# Mutating an antibody Fv against the CsgBAC operon transcriptional regulatory protein

The antibody Fv covered a short loop, its two flanking helices and part of a further helix near the C-terminus of its target, the CsgBAC operon transcriptional regulatory protein of Gammaproteobacteria.

Target sequence: MLPLIELATRDLLPDSEAQLLTAKEQEIVNLVREGASNKRIALKLGISLSTVKTHMRNIFAKTDVVNRTELVAGGFLAHG

Starting Fv: VH: EVQLVESGGGLVQPGGSLRLSCAASGFTVDDYTMHWVRQAPGKGLEWVASIDLDEDVTSYADSVKGRFTISADTSKNTAYLQMNSLRAEDTAVYYCARLMSNAFAYWGQGTLVTVSS VL: DIQMTQSPSSLSASVGDRVTITCRASQSIIYALAWYQQKPGKAPKLLIYSASSLQSGVPSRFSGSRSGTDFTLTISSLQPEDFATYYCQQGYSNPFTFGQGTKVEIK

Numbering runs sequentially along each chain. Antibody residues are marked heavy or light, and all others belong to the target. The structures were predicted, and every binding outcome was inferred from them rather than measured.

At the start, heavy D30, D31, Y32, D54 and E55 engaged the stretch from G35 to R40, largely through hydrogen bonds. CDR-H3 reached R33, T69 and V72, while the light chain rested on T69 and A73. Each candidate was made from, and compared with, the best design so far: the incumbent.

## Candidate 1: heavy Y32W + light Y31V

Heavy Y32W + light Y31V reduced predicted binding. Heavy Y32 in CDR-H1 had lain against G35 and A36, while light Y31 in CDR-L1 only grazed A73. The mutant could not be placed reliably. Tryptophan may have been too bulky for that loop, but neither mutation was tested alone.

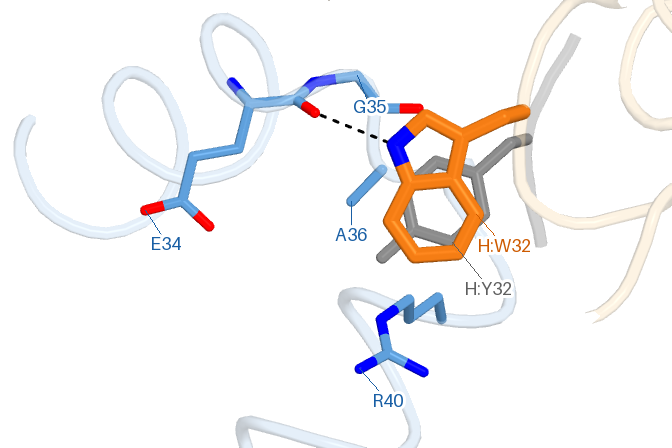
Heavy Y32W near E34, G35, A36 and R40, with the old side chain gray, the new one orange and target residues blue. Throughout, dashed lines are the polar contacts of just the one model drawn; the text counts only contacts that most of the models share.

## Candidate 2: heavy S101Y

With heavy S101Y, predicted affinity increased greatly, and this design became the incumbent. The CDR-H3 serine had held R33 through a hydrogen bond between backbones. Tyrosine kept that bond and also settled against R33, probably because a broad aromatic ring suits arginine's long, flat-ended side chain.

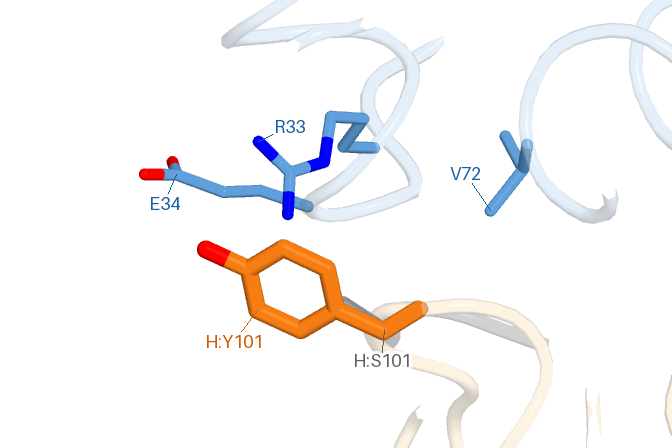
Heavy S101Y beside R33, E34 and V72.

## Candidate 3: light Y31F + A32L

Light Y31F + A32L was expected to hurt binding badly. Light A32 had sat against A73, which light Y31 scarcely reached, and no dependable complex emerged after the change. Leucine plausibly overfilled a tight alanine-to-alanine contact, although the lost tyrosine hydroxyl could also have mattered.

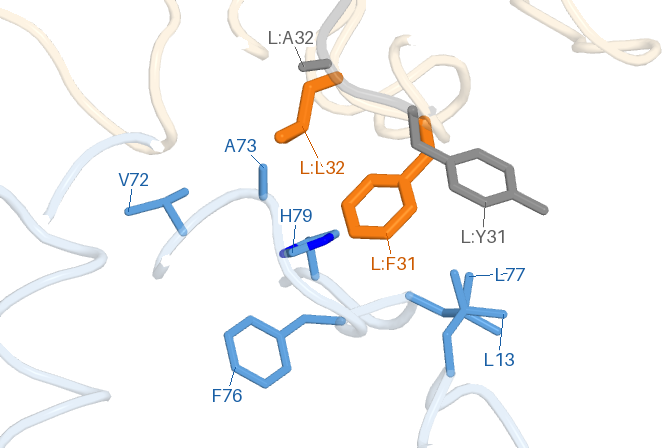
Light Y31F + A32L with target residues including V72, A73 and F76.

## Candidate 4: heavy Y101V

Predicted affinity decreased sharply with heavy Y101V. Tyrosine had both bonded to and leaned on R33, whereas valine left the binding mode unresolved. Because serine had supported a complex, losing the ring seemed an incomplete explanation. Valine branches close to the backbone and may have disturbed the main-chain hydrogen bond.

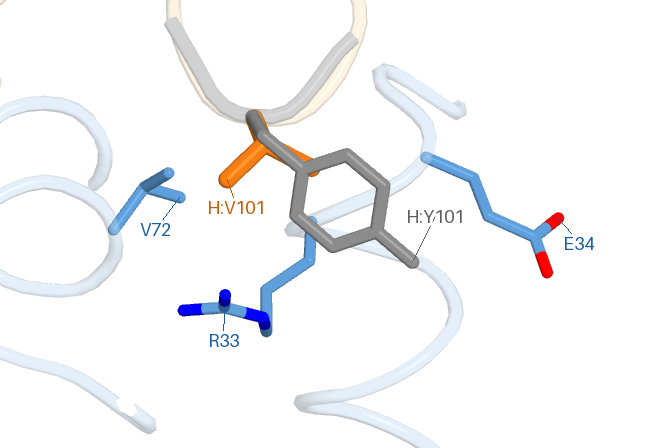
Heavy Y101V alongside R33, E34 and V72.

## Candidate 5: light Y31L

Light Y31L left predicted binding essentially unchanged and was not kept. Leucine skimmed A73 just as tyrosine had, suggesting that the ring and hydroxyl contributed little at this edge of the interface.

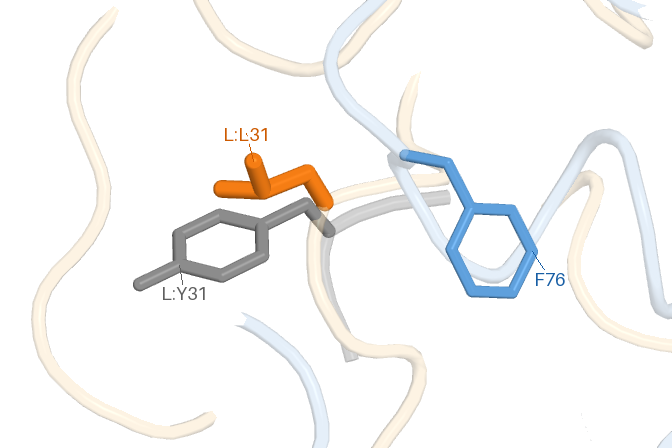
Light Y31L near F76.

## Candidate 6: light G91V

Light G91V was predicted to diminish binding severely. The CDR-L3 glycine had made only glancing contact with T69 and A73, yet the mutant had no reliable placement. Those contacts did not explain the loss; the loop may have needed glycine's small size or backbone freedom.

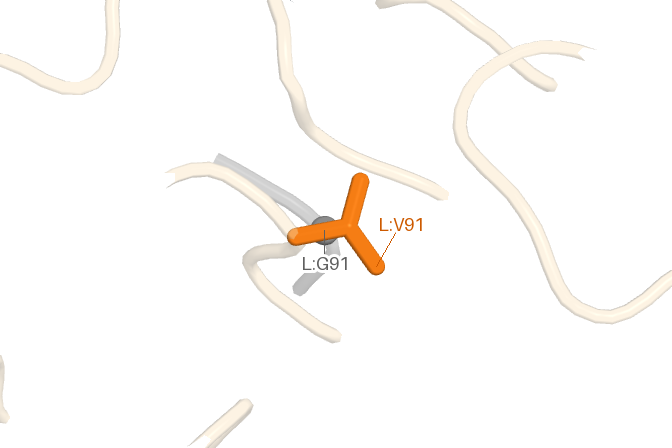
Light G91V, with no target residue close enough to be drawn.

## Candidate 7: light Y92N

Predicted affinity held about steady with light Y92N, so the incumbent stayed. In that incumbent, light Y92 merely brushed T69 and A73, and asparagine did likewise. An aromatic ring appeared dispensable at this CDR-L3 position.

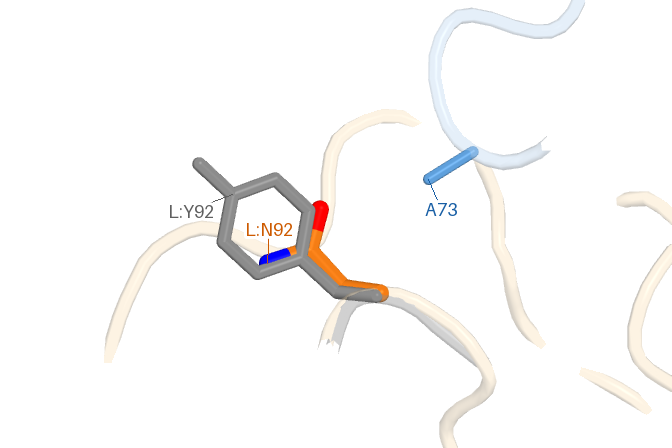
Light Y92N next to A73.

## Candidate 8: heavy D31P + N102S

Heavy D31P + N102S greatly reduced predicted binding. Heavy D31 had hydrogen-bonded to S37 through its backbone and lain against R40, while heavy N102 had bonded to the T69 backbone and contacted V72. The mutant gave no trustworthy complex. Proline lacks a backbone NH and serine has less reach than asparagine, so either could have broken an anchor.

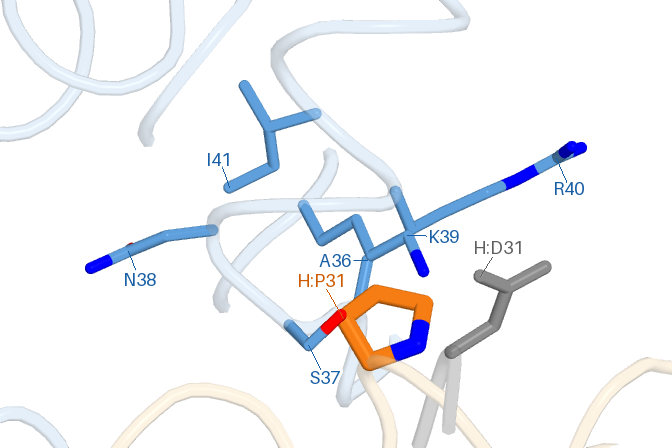
Heavy D31P laid onto the earlier design's pose, beside target residues A36 through I41.

## Candidate 9: heavy D54Q

Predicted affinity decreased with heavy D54Q. The CDR-H2 aspartate had nestled against S37 and N38 and hydrogen-bonded to the N38 backbone. Glutamine touched S37 and K39 but lost that bond. A short, negative side chain probably suited the exposed backbone NH groups at the start of this helix better.

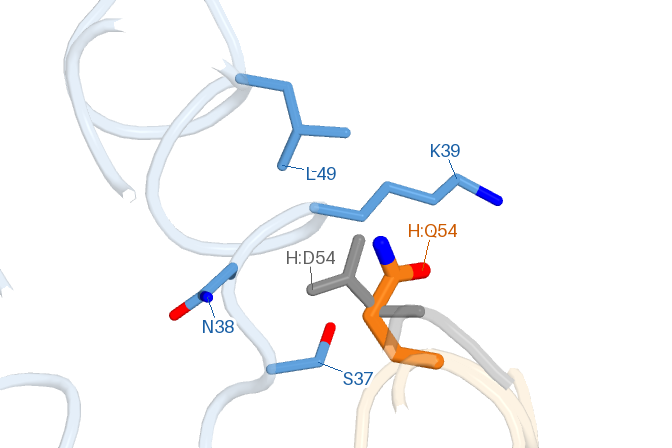
Heavy D54Q with S37, N38, K39 and L49.

## Candidate 10: heavy L53P

Heavy L53P improved predicted binding and was carried forward. Leucine had made no consistent target contact, whereas proline rested on S37. Nearby, heavy D54 gained a salt bridge with R68, and heavy E55 traded its hydrogen bond to N38 for a salt bridge with K53. Proline may have shaped CDR-H2 so that its acidic residues faced these basic partners.

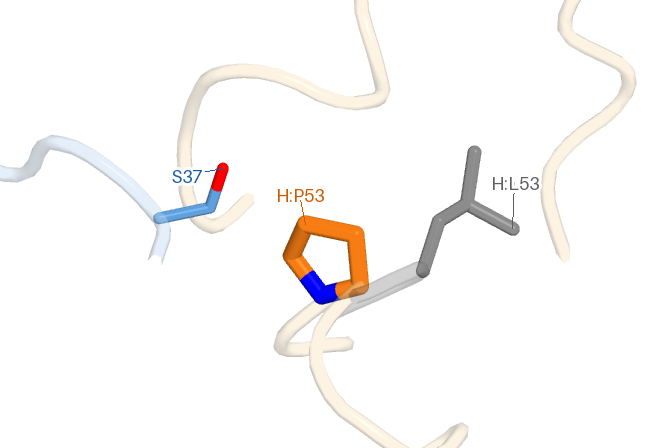
Heavy L53P beside S37.

## Candidate 11: heavy N102V

Heavy N102V was expected to hurt binding considerably. Asparagine had hydrogen-bonded to the T69 backbone while touching V72; with valine, the Fv's position became uncertain. Valine's side chain cannot form that bond, which pointed to a need for the amide, though its branching may also have fitted poorly.

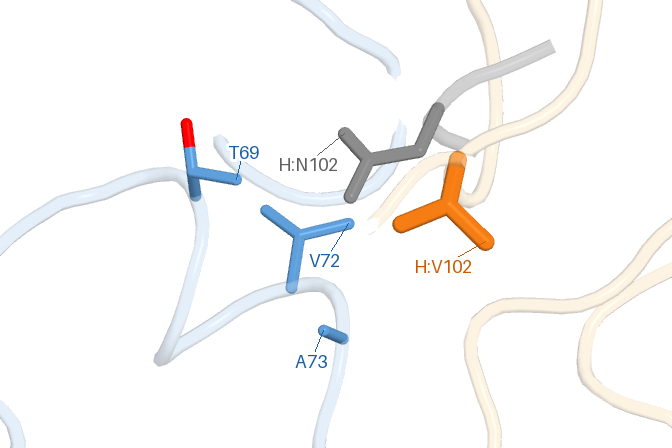
Heavy N102V near T69, V72 and A73.

## Candidate 12: light Y31L

Light Y31L, now on the incumbent carrying heavy P53, made little difference to predicted affinity and was set aside. Neither tyrosine nor leucine held a lasting target contact, so there was apparently little to gain or lose.

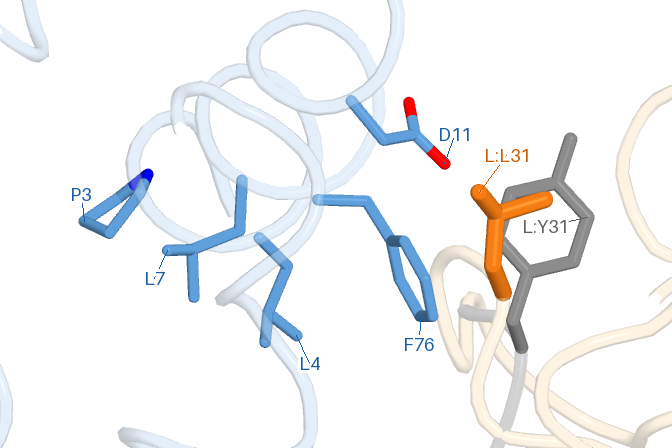
Light Y31L with P3, L4, L7, D11 and F76.

## Candidate 13: heavy T33S + light N94W

Heavy T33S + light N94W was predicted to boost binding, and both mutations entered the incumbent. Heavy position 33 grazed G35 before and after. Light N94 had hardly reached T69, but tryptophan lay against it and formed a hydrogen bond. The large indole, with its NH donor, offered a plausible explanation, although neither mutation's share was isolated.

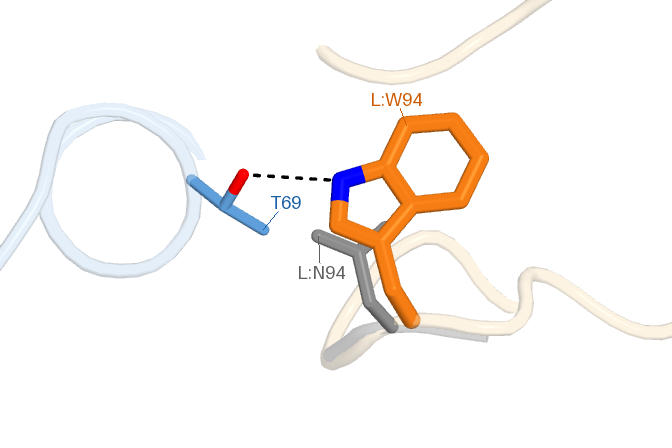
Light N94W next to T69.

## Candidate 14: light F96T

Predicted binding was reduced by light F96T. The CDR-L3 phenylalanine had pressed against T69, which the shorter threonine no longer reached consistently. Light Y92 gained contact with A73, but apparently did not compensate.

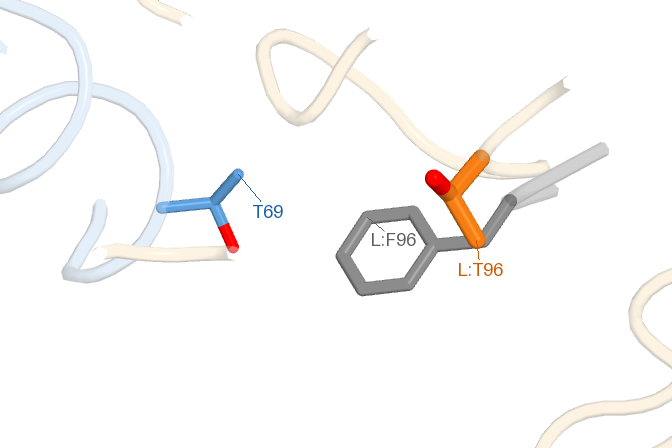
Light F96T and T69.

## Candidate 15: light F96Y

With light F96Y, predicted affinity decreased. Tyrosine preserved the contact with T69, but light W94 no longer lay against that residue. The added hydroxyl may have crowded the tryptophan or been unwelcome in a nonpolar spot.

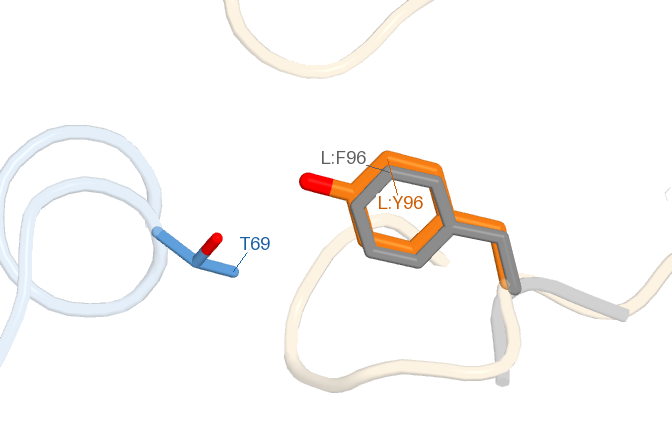
Light F96Y shown with T69.

## Candidate 16: light F96A

Light F96A was predicted to diminish binding. Alanine lost steady contact with T69, and light W94 also ceased to rest on it, although light Y92 met A73. Taken with the threonine and tyrosine results, this suggested that the position favored a large, nonpolar ring.

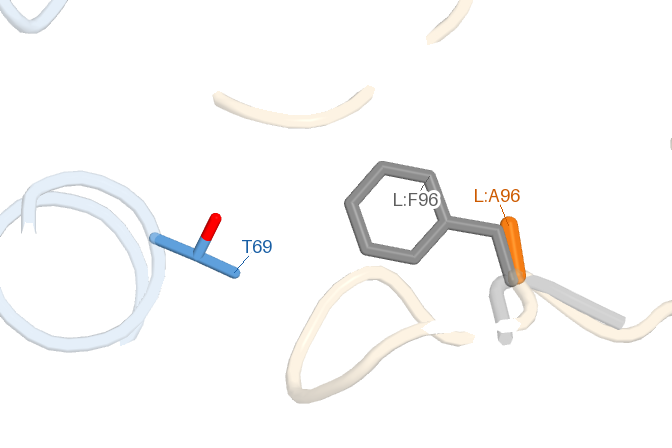
Light F96A and target residue T69.

## Candidate 17: light Y31L

On the incumbent carrying heavy S33 and light W94, light Y31L again left predicted binding about the same and was not adopted. Neither side chain engaged the target persistently, consistent with a peripheral position.

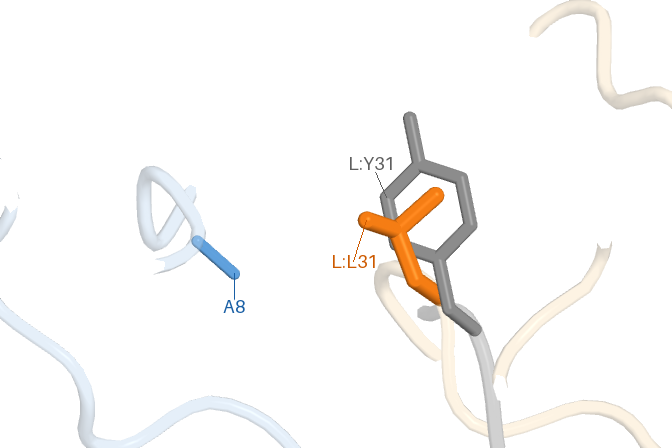
Light Y31L shown with A8.

## The best design and what the target favored

The best design was candidate 13, carrying heavy T33S + L53P + S101Y + light N94W. Its predicted binding was greatly improved over the start, and its interface was modelled with confidence.

Final Fv: VH: EVQLVESGGGLVQPGGSLRLSCAASGFTVDDYSMHWVRQAPGKGLEWVASIDPDEDVTSYADSVKGRFTISADTSKNTAYLQMNSLRAEDTAVYYCARLMYNAFAYWGQGTLVTVSS VL: DIQMTQSPSSLSASVGDRVTITCRASQSIIYALAWYQQKPGKAPKLLIYSASSLQSGVPSRFSGSRSGTDFTLTISSLQPEDFATYYCQQGYSWPFTFGQGTKVEIK

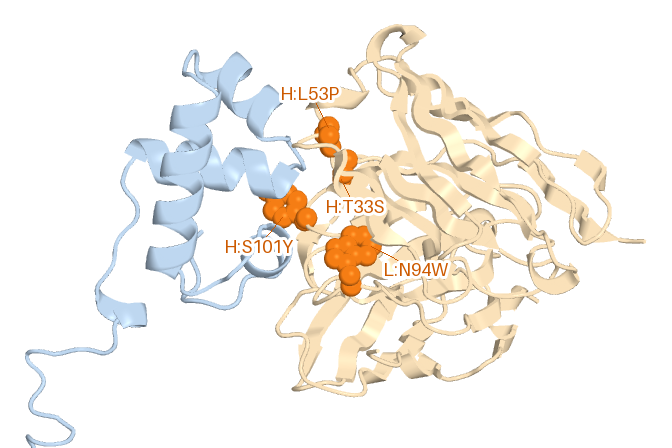
The whole final complex, with the target pale blue, the binder pale orange and side chains that differ from the start as orange spheres.

Along G35 to R40, the predictions favored backbone hydrogen bonds from heavy D30 and D31 to S37, heavy Y32 over G35 and A36, and a short acidic residue at heavy 54 preceded by proline. In the final model, heavy P53 bonded through its backbone to K39, and heavy D30 and E55 formed salt bridges with K39 and K53, respectively. The bridge to R68 did not persist.

On the rest of the site, they favored tyrosine at heavy 101 against R33, asparagine at heavy 102 for the T69 backbone, and phenylalanine at light 96 against T69. Tryptophan at light 94, introduced together with heavy S33, also covered T69.

The predictions argued against valine at heavy 101, heavy 102 or light 91, glutamine at heavy 54, and a smaller or hydroxyl-bearing residue at light 96. Extra bulk at heavy 32 or light 32 and proline at heavy 31 were suspect, though seen only in paired mutations. Light 31 and light 92 tolerated leucine and asparagine, respectively, with no predicted gain.